# Mutating a minibinder against a CheY-like protein

The target is an Algoriphagus CheY chemotaxis protein or CheY-like receiver domain.

Target sequence: MQILLIEDDLLEQARFSQTLALLHFEIIIIHAEDGQEALDILTTAKTLPNLILLDLNMPRLNGIEFLKKIRTMPNLKLIPVVVFSTSTNLSDINSCYELGIASFIQKPFDHKLYKETVKSLINYWSIRTLHTITPK

Starting binder sequence: GLLEATRAQIRSVREAPRRRLVRRSILDNFIEDQFNSRTRIHDVAISGSAGNLGEIRAAFRELTAVLTELVREYRRAQAQ

This is the structural model for those sequences.
């Protein structure tokens, strides 16, 4: 499974990667620091990510502007997007759902709860990917 | 205390070898410790139990800055 993580904070990027490694998830993570870098990656990549994990608080092309752009692009508009952000702004939440995000997950402040939240998120998306595979 | 623990973390990050790549396991430990400290500082702030919270927060900002730079250097080296 390949995840595009759109997150401008380098320590938050590292925390996510560390959490996956500590939980023994075999996941390829592609990092983008802003919406424009994410668009550049998505438009030049030979292989598209299975999931986009998006932080809304970014200084340049913000998360909502990024969502608007990819939803107009036929080859990118169906990639599931999960917003993983500290934001509690109801207008942003509503706008994201109108733009077809799969889920809005508030990033917990507590580090132990953060790790549990990431575990649950990855387990869910890994199971969804496996539902098309022949069962035992 | 939290202030002394945070200052010890800063020293450890600053003393990490820069001429060779910090091993991933050492970097992971620094990151784990930094986010655990963030949680503890938040808990102390809510409980009102630390008279030196301003100093603790200042030290934590410094830790965050030095660790962010170490992560940046690690990634720059991995890209080459």
């Amino acid at each position: 499974m390949q995840i595009l993580l759109i997150e401008d904070d380098l320590l938050e990027q590292a925390r996510f990667s560390q959490t996956l490694a500590l939980l023994h998830f075999e996941i390829i993570i592609i990092h983008a620091e802003d919406g424009q870098e994410a668009l550049d990656i998505l438009t030049t990549a030979k292989t598209l990510p299975n999931l986009i994990l998006l932080d809304l608080n970014m200084p340049r092309l913000n998360g909502i502007e990024f969502l608007k752009k990819i939803r107009t692009m036929p080859n990118l508009k169906l990639i599931p997007v999960v917003v993983f952000s500290t934001s509690t702004n109801l207008s942003d939440i509503n706008s994201c759902y109108e733009l077809g995000i799969a889920s809005f997950i508030q990033k917990p402040f507590d580090h132990k709860l953060y790790k549990e939240t990431v575990k649950s998120l990855i387990n869910y998306w890994s199971i969804r990917t496996l539902h098309t595979i022949t069962p035992k | 205390g939290l202030l002394e623990a945070t200052r010890a973390q800063i020293r450890s990050v600053r003393e990490a070898p820069r001429r060779r790549l910090v091993r991933r396991s050492i970097l992971d430990n620094f990151i784990e410790d930094q986010f655990n400290s963030r949680t503890r500082i938040h808990d102390v702030a809510i409980s009102g139990s630390a008279g030196n919270l301003g100093e603790i927060r200042a030290a934590f900002r410094e830790l965050t800055a030095v660790l962010t730079e170490l992560v940046r250097e690690y990634r720059r080296a991995q890209a080459q």

All structures and effects on binding described here are predicted by a model, not measured in a laboratory.

## Asp28Tyr and His42Arg

What happens when Asp28Tyr and His42Arg enter the starting binder's second helix?

Computed binding goes up, and this variant becomes the running best. Asp28 touches only the target's Gln18, with a backbone hydrogen bond, whereas Tyr28 gives up that bond and spreads across target Ser17, Gln18 and Ala21. Arg42 rests against target Phe109, as the histidine does. Elsewhere, binder Glu32 gains a hydrogen bond to target Gln18, and binder Val71 loses touch with target Leu11. The ring's broader coverage is a plausible cause, but the two mutations are not tested separately.

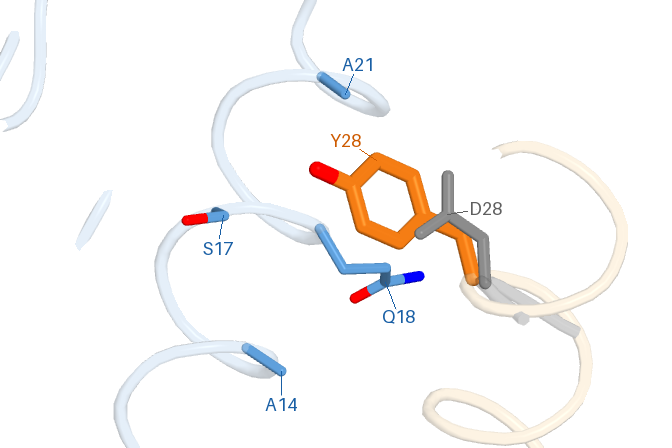
Asp28Tyr, with the old side chain in gray, the new one in orange and target Ala14, Ser17, Gln18 and Ala21 in blue. Dashes in these pictures mark polar contacts in a single prediction; the text follows the consensus of the predictions, so the two can differ.

## Leu67Asp

How does the running best respond to Leu67Asp in its third helix?

Computed binding goes down sharply, so leucine stays. Leu67 lies against the target's Leu11, one hydrocarbon side chain covering another. The variant cannot be placed reliably on the target, so its contacts are unknown. A charged carboxylate is costly to remove from water and probably makes a poor partner for Leu11.

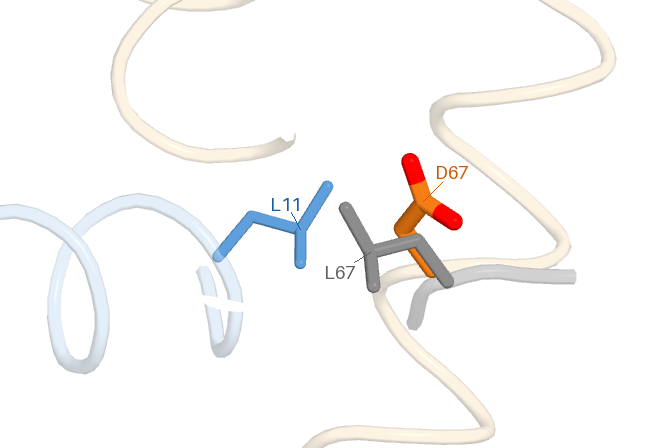
Leu67Asp beside target Leu11, with the variant laid onto the earlier design's pose.

## Tyr28Ile and Phe35Tyr

What follows from changing two rings on the second helix, with Tyr28Ile and Phe35Tyr?

The pair sends computed binding far down, and neither is kept. Ile28 reaches target Gln18 but not Ser17 or Ala21. Phe35 sits among target Leu11, Glu12, Arg15 and His111; Tyr35 keeps the last two and trades the others for Phe109. Binder Glu32 and Arg38 also lose hydrogen bonds to the target. The added hydroxyl may displace the ring, though reduced coverage at position 28 could matter too.

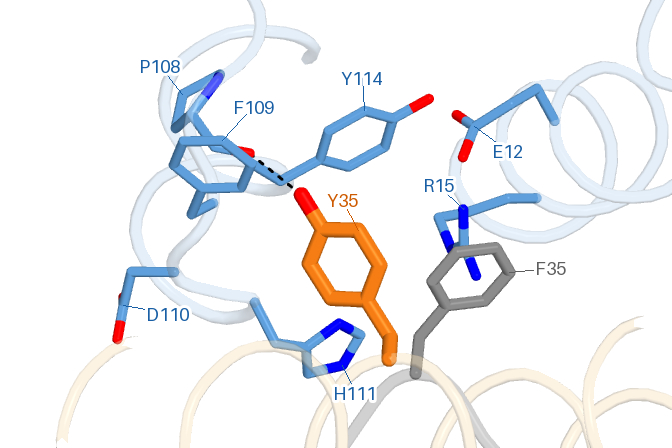
Phe35Tyr among target residues including Glu12, Arg15, Phe109 and His111.

## Gln34Tyr

Where does Gln34Tyr, on the second helix, take computed binding?

It goes up, and Tyr34 joins Tyr28 and Arg42 in the running best. Glutamine only grazes the target's Leu11, while tyrosine settles against it, and binder Val71 regains its own contact with that leucine. Covering this hydrophobic side chain seems to outweigh two losses: binder Arg38's hydrogen bond to the target's Phe109 backbone and binder Arg75's packing against target Gln13.

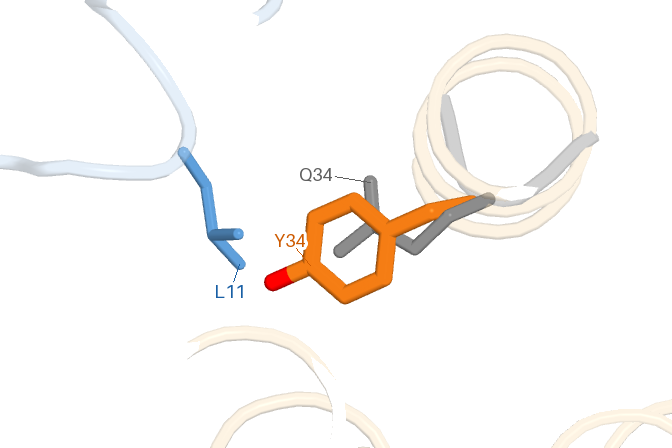
Gln34Tyr next to target Leu11.

## Tyr34Phe and Arg75Glu

What is the effect of Tyr34Phe on the second helix together with Arg75Glu on the third?

Computed binding goes down, and the running best stands. Phe34 still covers target Leu11, so that contact needs no hydroxyl. Arg75 hydrogen bonds to target Gln13, but the shorter, oppositely charged Glu75 merely brushes Gln13 and Leu10. Binder Tyr28 also slips off target Ser17, and binder Ile31 off target Arg15. The contacts cast more suspicion on the glutamate, without clearing the phenylalanine.

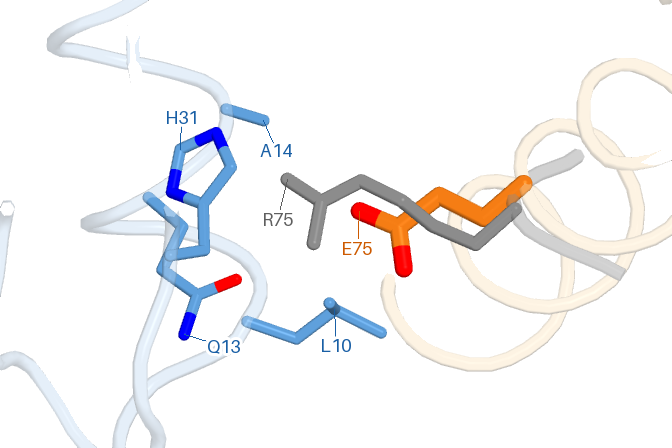
Arg75Glu near target Leu10, Gln13, Ala14 and His31.

## Tyr28Ser, Thr39Arg and Leu67Ile

How does a variant fare with Tyr28Ser and Thr39Arg on the second helix and Leu67Ile on the third?

Its computed binding goes down, and it is set aside. Ser28 hydrogen bonds to target Gln18 but lacks the ring's reach to Ser17 and Ala21. Arg39 forms a salt bridge with target Asp110 while giving up threonine's hydrogen bond to the target's His111 backbone. Ile67 still touches target Leu11. Binder Glu32 loses its hydrogen bonds as well. The new polar contacts apparently fail to repay the losses, though no single mutation can be blamed.

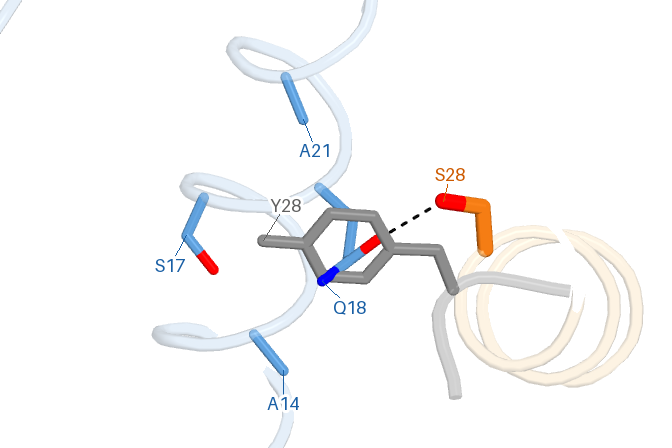
Tyr28Ser facing target Ala14, Ser17, Gln18 and Ala21.

## Tyr28Trp, Glu32Gln and Phe35Ile

What do Tyr28Trp, Glu32Gln and Phe35Ile do along one face of the second helix?

They drive computed binding steeply down and are not carried forward. In the running best, Tyr28 covers target Ser17, Gln18 and Ala21, Glu32 pairs with target Lys115, and Phe35 fits between target Leu11 and His111. The variant enlarges the first side chain, neutralizes the second and removes the ring of the third. With no trustworthy predicted arrangement, contacts cannot show which change matters most.

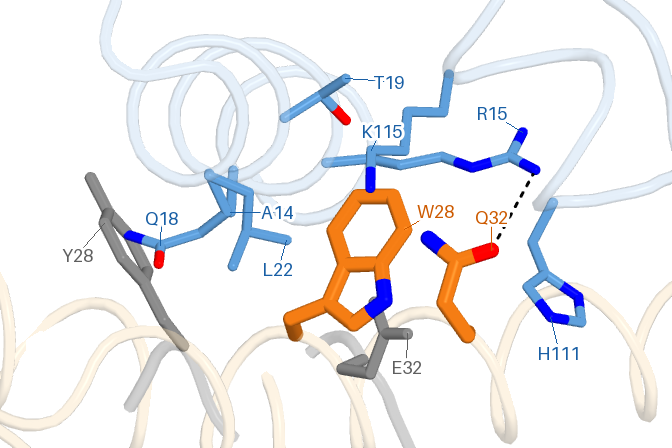
Tyr28Trp and Glu32Gln with target residues including Gln18, Leu22, His111 and Lys115.

## Arg38Tyr, Arg42Glu and Val71Arg

What comes of rearranging charges with Arg38Tyr and Arg42Glu on the second helix and Val71Arg on the third?

Computed binding goes a long way down, and all three are dropped. In the running best, both arginines lean on target Phe109, Arg38 forms a salt bridge with target Glu12, and Val71 meets target Leu11 and Ala14. The variant's placement is too uncertain to read. Removing positive charge near target Glu12 and Asp110 could hurt, as could forcing a long, charged side chain onto a hydrophobic patch.

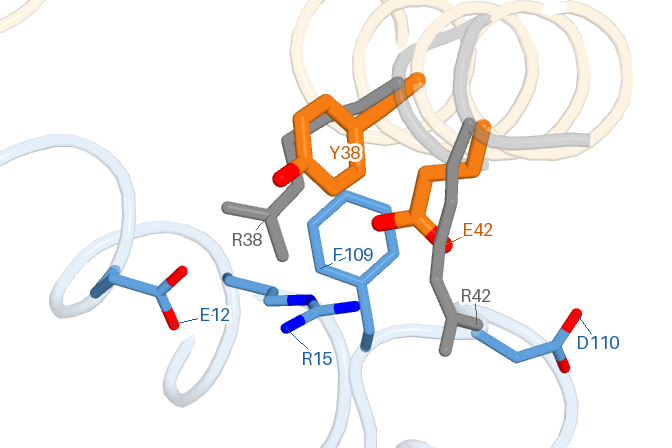
Arg38Tyr and Arg42Glu, overlaid on the earlier design's pose, near target Glu12, Arg15, Phe109 and Asp110.

## Ile41Val and Arg57Leu

Do Ile41Val on the second helix and Arg57Leu on the third move computed binding?

It stays about level, and the running best is unchanged. Neither position has a lasting contact with the target before or after, which probably explains why trimming one side chain and removing a charge from the other matter so little.

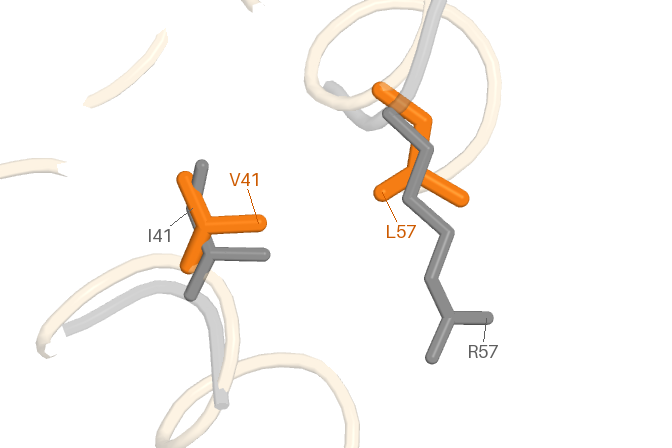
Ile41Val and Arg57Leu, with no target residue close enough to draw.

## Glu32Phe, Arg38Asn and Thr68Arg

What results from Glu32Phe and Arg38Asn on the second helix, plus Thr68Arg on the third?

Computed binding goes down heavily, so the variant is discarded. Phe32 touches target His111 but cannot reproduce glutamate's hydrogen bonds to Gln18 and His111 or its salt bridge with Lys115. The short Asn38 loses arginine's hold on target Glu12 and Phe109. Arg68 keeps threonine's contact with target Leu11, leaves Leu10 and finds a salt bridge with Asp9. That bridge seems too little to offset the lost polar network, which includes binder Thr39's bond to the target backbone.

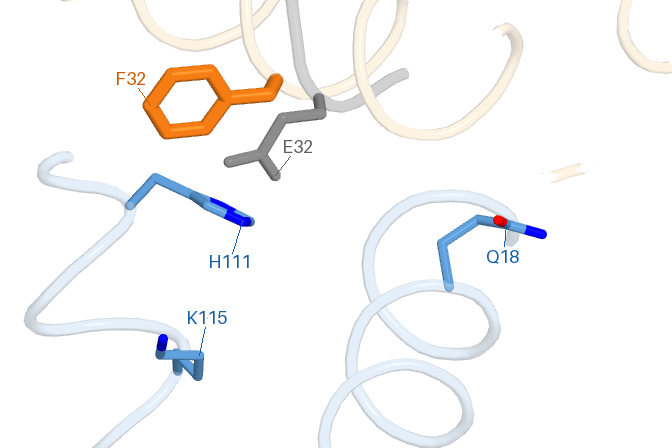
Glu32Phe beside target Gln18, His111 and Lys115.

## Ala5Glu

How does Ala5Glu, which adds a charge to the first helix, affect the design?

Computed binding hardly moves, and alanine is retained. Neither side chain touches the target consistently. Binder Arg75 picks up some packing against target Gln13, with no evident benefit.

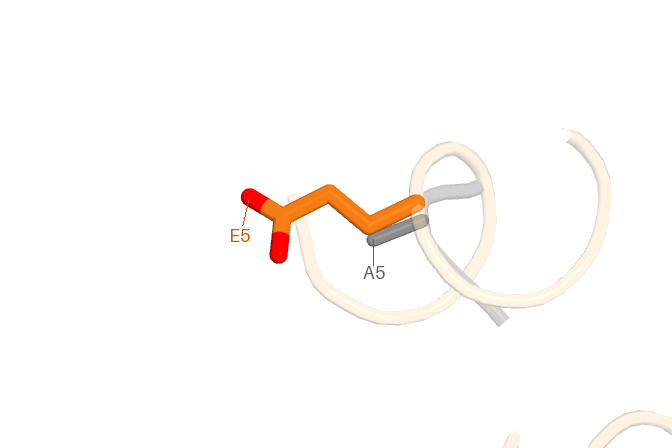
Ala5Glu, with no target residue within drawing range.

## Thr39Asp

What does Thr39Asp do on the second helix?

It leaves computed binding about the same and is not adopted here. Like threonine, Asp39 lies against target Asp110 and hydrogen bonds to the target's His111 backbone. It brings two negative charges close together, but binder Arg38 regains its bond to the target's Phe109 backbone. These effects may roughly cancel.

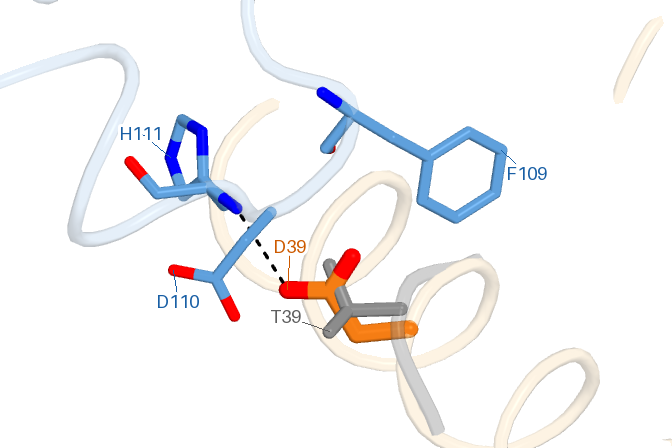
Thr39Asp against target Phe109, Asp110 and His111.

## Arg75Tyr

What changes with Arg75Tyr, near the end of the third helix?

Computed binding holds roughly steady, so the running best keeps its arginine. The hydrogen bond to target Gln13 gives way to ring packing against target Leu10 and a hydrogen bond to the target's Ala14 backbone. Binder Arg42 also gains a salt bridge with target Asp110. This looks like an even trade of contacts.

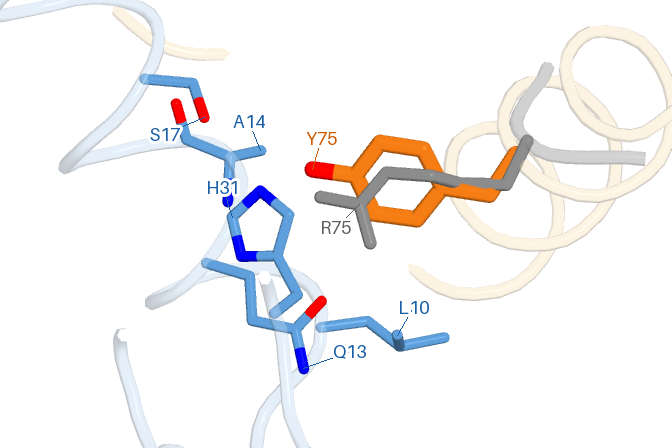
Arg75Tyr near target Leu10, Gln13, Ala14, Ser17 and His31.

## Glu32Phe and Arg75Tyr

What if Arg75Tyr is accompanied by Glu32Phe on the second helix?

Computed binding goes far down, and the pair is rejected. Tyr75 again meets target Leu10. Phe32 lies against target Leu22 and His111, replacing glutamate's hydrogen bonds and salt bridge, while binder Thr39 shifts its hydrogen bond from the target's His111 backbone to that of Phe109. Since Arg75Tyr alone is neutral, Glu32Phe is the likely cause: a nonpolar ring cannot satisfy the target's polar groups here.

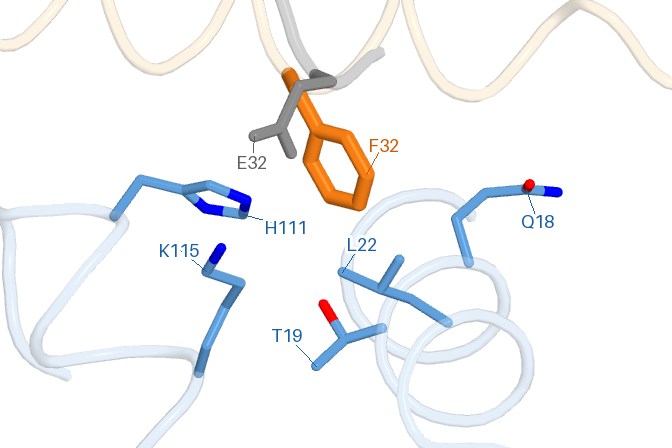
Glu32Phe among target Gln18, Thr19, Leu22, His111 and Lys115.

## Glu15Ala

How does Glu15Ala, which removes a charge from the first helix, affect the design?

There is no appreciable change in computed binding, and the mutation is left behind. Binder position 15 makes no stable contact with the target as either residue, consistent with the first helix lying outside the interface.

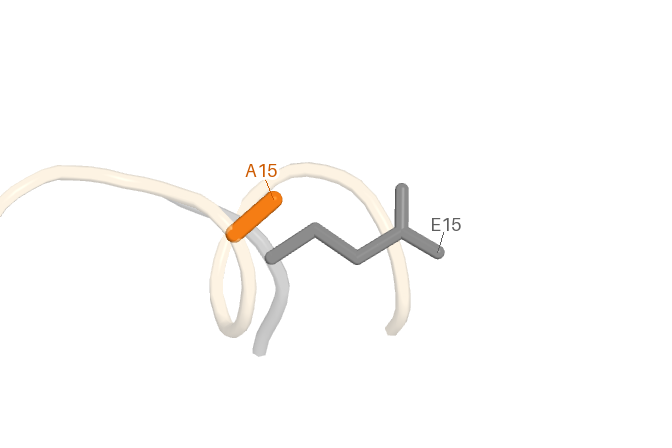
Glu15Ala, with no target residue near enough to appear.

## Ile26Thr, Thr39Asp and Arg75Tyr

What happens when Ile26Thr, on the second helix, is combined with Thr39Asp and Arg75Tyr?

Computed binding goes up, and all three enter the running best. Position 26 has no persistent target contact before or after. Asp39 preserves the bond to the target's His111 backbone, and Tyr75 exchanges target Gln13 for Leu10. Two contacts seen separately in the single variants now coexist: binder Arg38 bonds to the target's Phe109 backbone, and binder Arg42 pairs with target Asp110. Small benefits may be adding up, but an indirect contribution from Ile26Thr cannot be excluded.

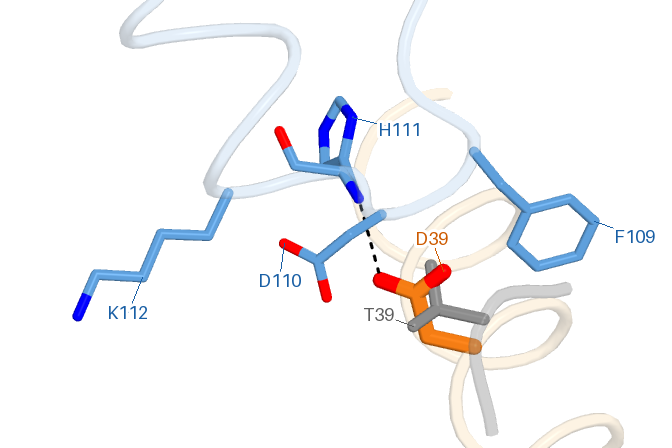
Thr39Asp beside target Phe109, Asp110, His111 and Lys112.

## Ser37Ile, Arg57Leu and Tyr75Arg

Where do Ser37Ile on the second helix and Arg57Leu and Tyr75Arg on the third leave computed binding?

It remains about where it is, and none of them is kept. Positions 37 and 57 form no lasting target contacts in either design. Arg75 gives up tyrosine's contact with target Leu10, restores the hydrogen bond to Gln13 and touches His31. Position 75 again appears to accept either residue.

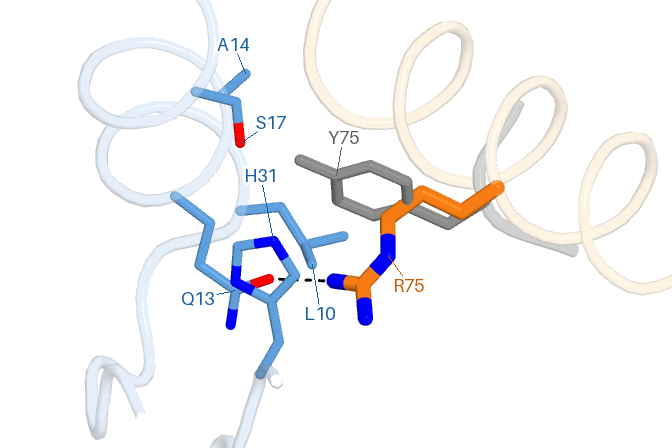
Tyr75Arg near target Leu10, Gln13, Ala14, Ser17 and His31.

## Glu32Arg and Arg42Tyr

How do Glu32Arg and Arg42Tyr play out on the second helix?

Together they bring computed binding down, leaving the running best in place. Arg32 touches target His111 but loses glutamate's hydrogen bonds and its salt bridge with target Lys115, whose charge it now shares. Tyr42 keeps neither of arginine's contacts with target Phe109 and Asp110. Binder Tyr28 also slides from target Ser17 and Ala21 toward Thr19 and Leu22. Either broken charge pair could contribute.

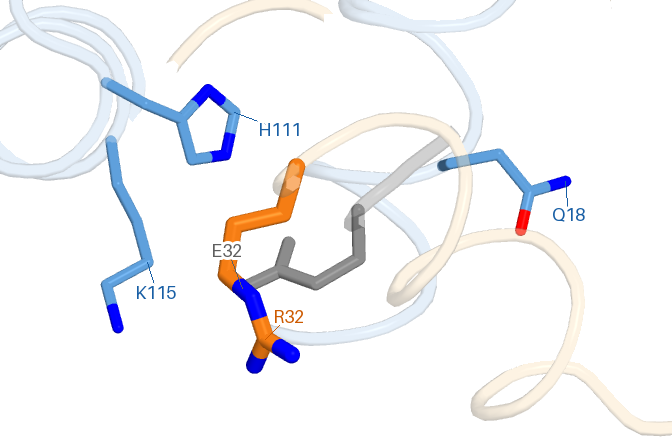
Glu32Arg facing target Gln18, His111 and Lys115.

## The resulting design

The overall best carries Ile26Thr, Asp28Tyr, Gln34Tyr, Thr39Asp, His42Arg and Arg75Tyr. Its computed binding is far above that of the start, and its interface is predicted with confidence.

Final binder sequence: GLLEATRAQIRSVREAPRRRLVRRSTLYNFIEDYFNSRDRIRDVAISGSAGNLGEIRAAFRELTAVLTELVREYYRAQAQ

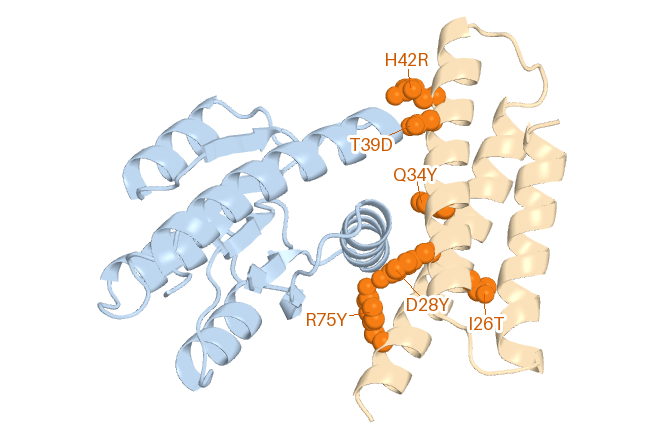
The whole final complex, with the target in pale blue, the binder in pale orange and side chains that differ from the start as orange spheres.

## What this target wants from a binder

The predictions favor hydrophobic cover for the target's Leu10, Leu11 and Ala14, supplied by binder Leu67, Val71 and their neighbors, together with a ring at position 34. Gln34Tyr is the only gain traced to a single mutation. Along the second helix, the favored designs also have Tyr28 lying across target Ser17, Gln18 and Ala21, and Phe35 between target Leu11 and His111, although both positions change only alongside other mutations.

They also favor specific polar partners. Binder Glu32 links target Gln18, His111 and Lys115, and every variant replacing it has lower computed binding. The target's Phe109 and Asp110 loop is best met by arginines at binder positions 38 and 42, with threonine or aspartate at 39 bonding to the adjoining target backbone. Binder position 75 accepts arginine or tyrosine, and the mutations tried at 5, 15, 37, 41 and 57 make little predicted difference.

The predictions argue most clearly against aspartate at binder position 67 and a nonpolar ring at 32. Less directly, they discourage shrinking Tyr28, altering Phe35, removing the loop-facing arginines, or gaining a new salt bridge at the expense of the existing hydrogen bonds.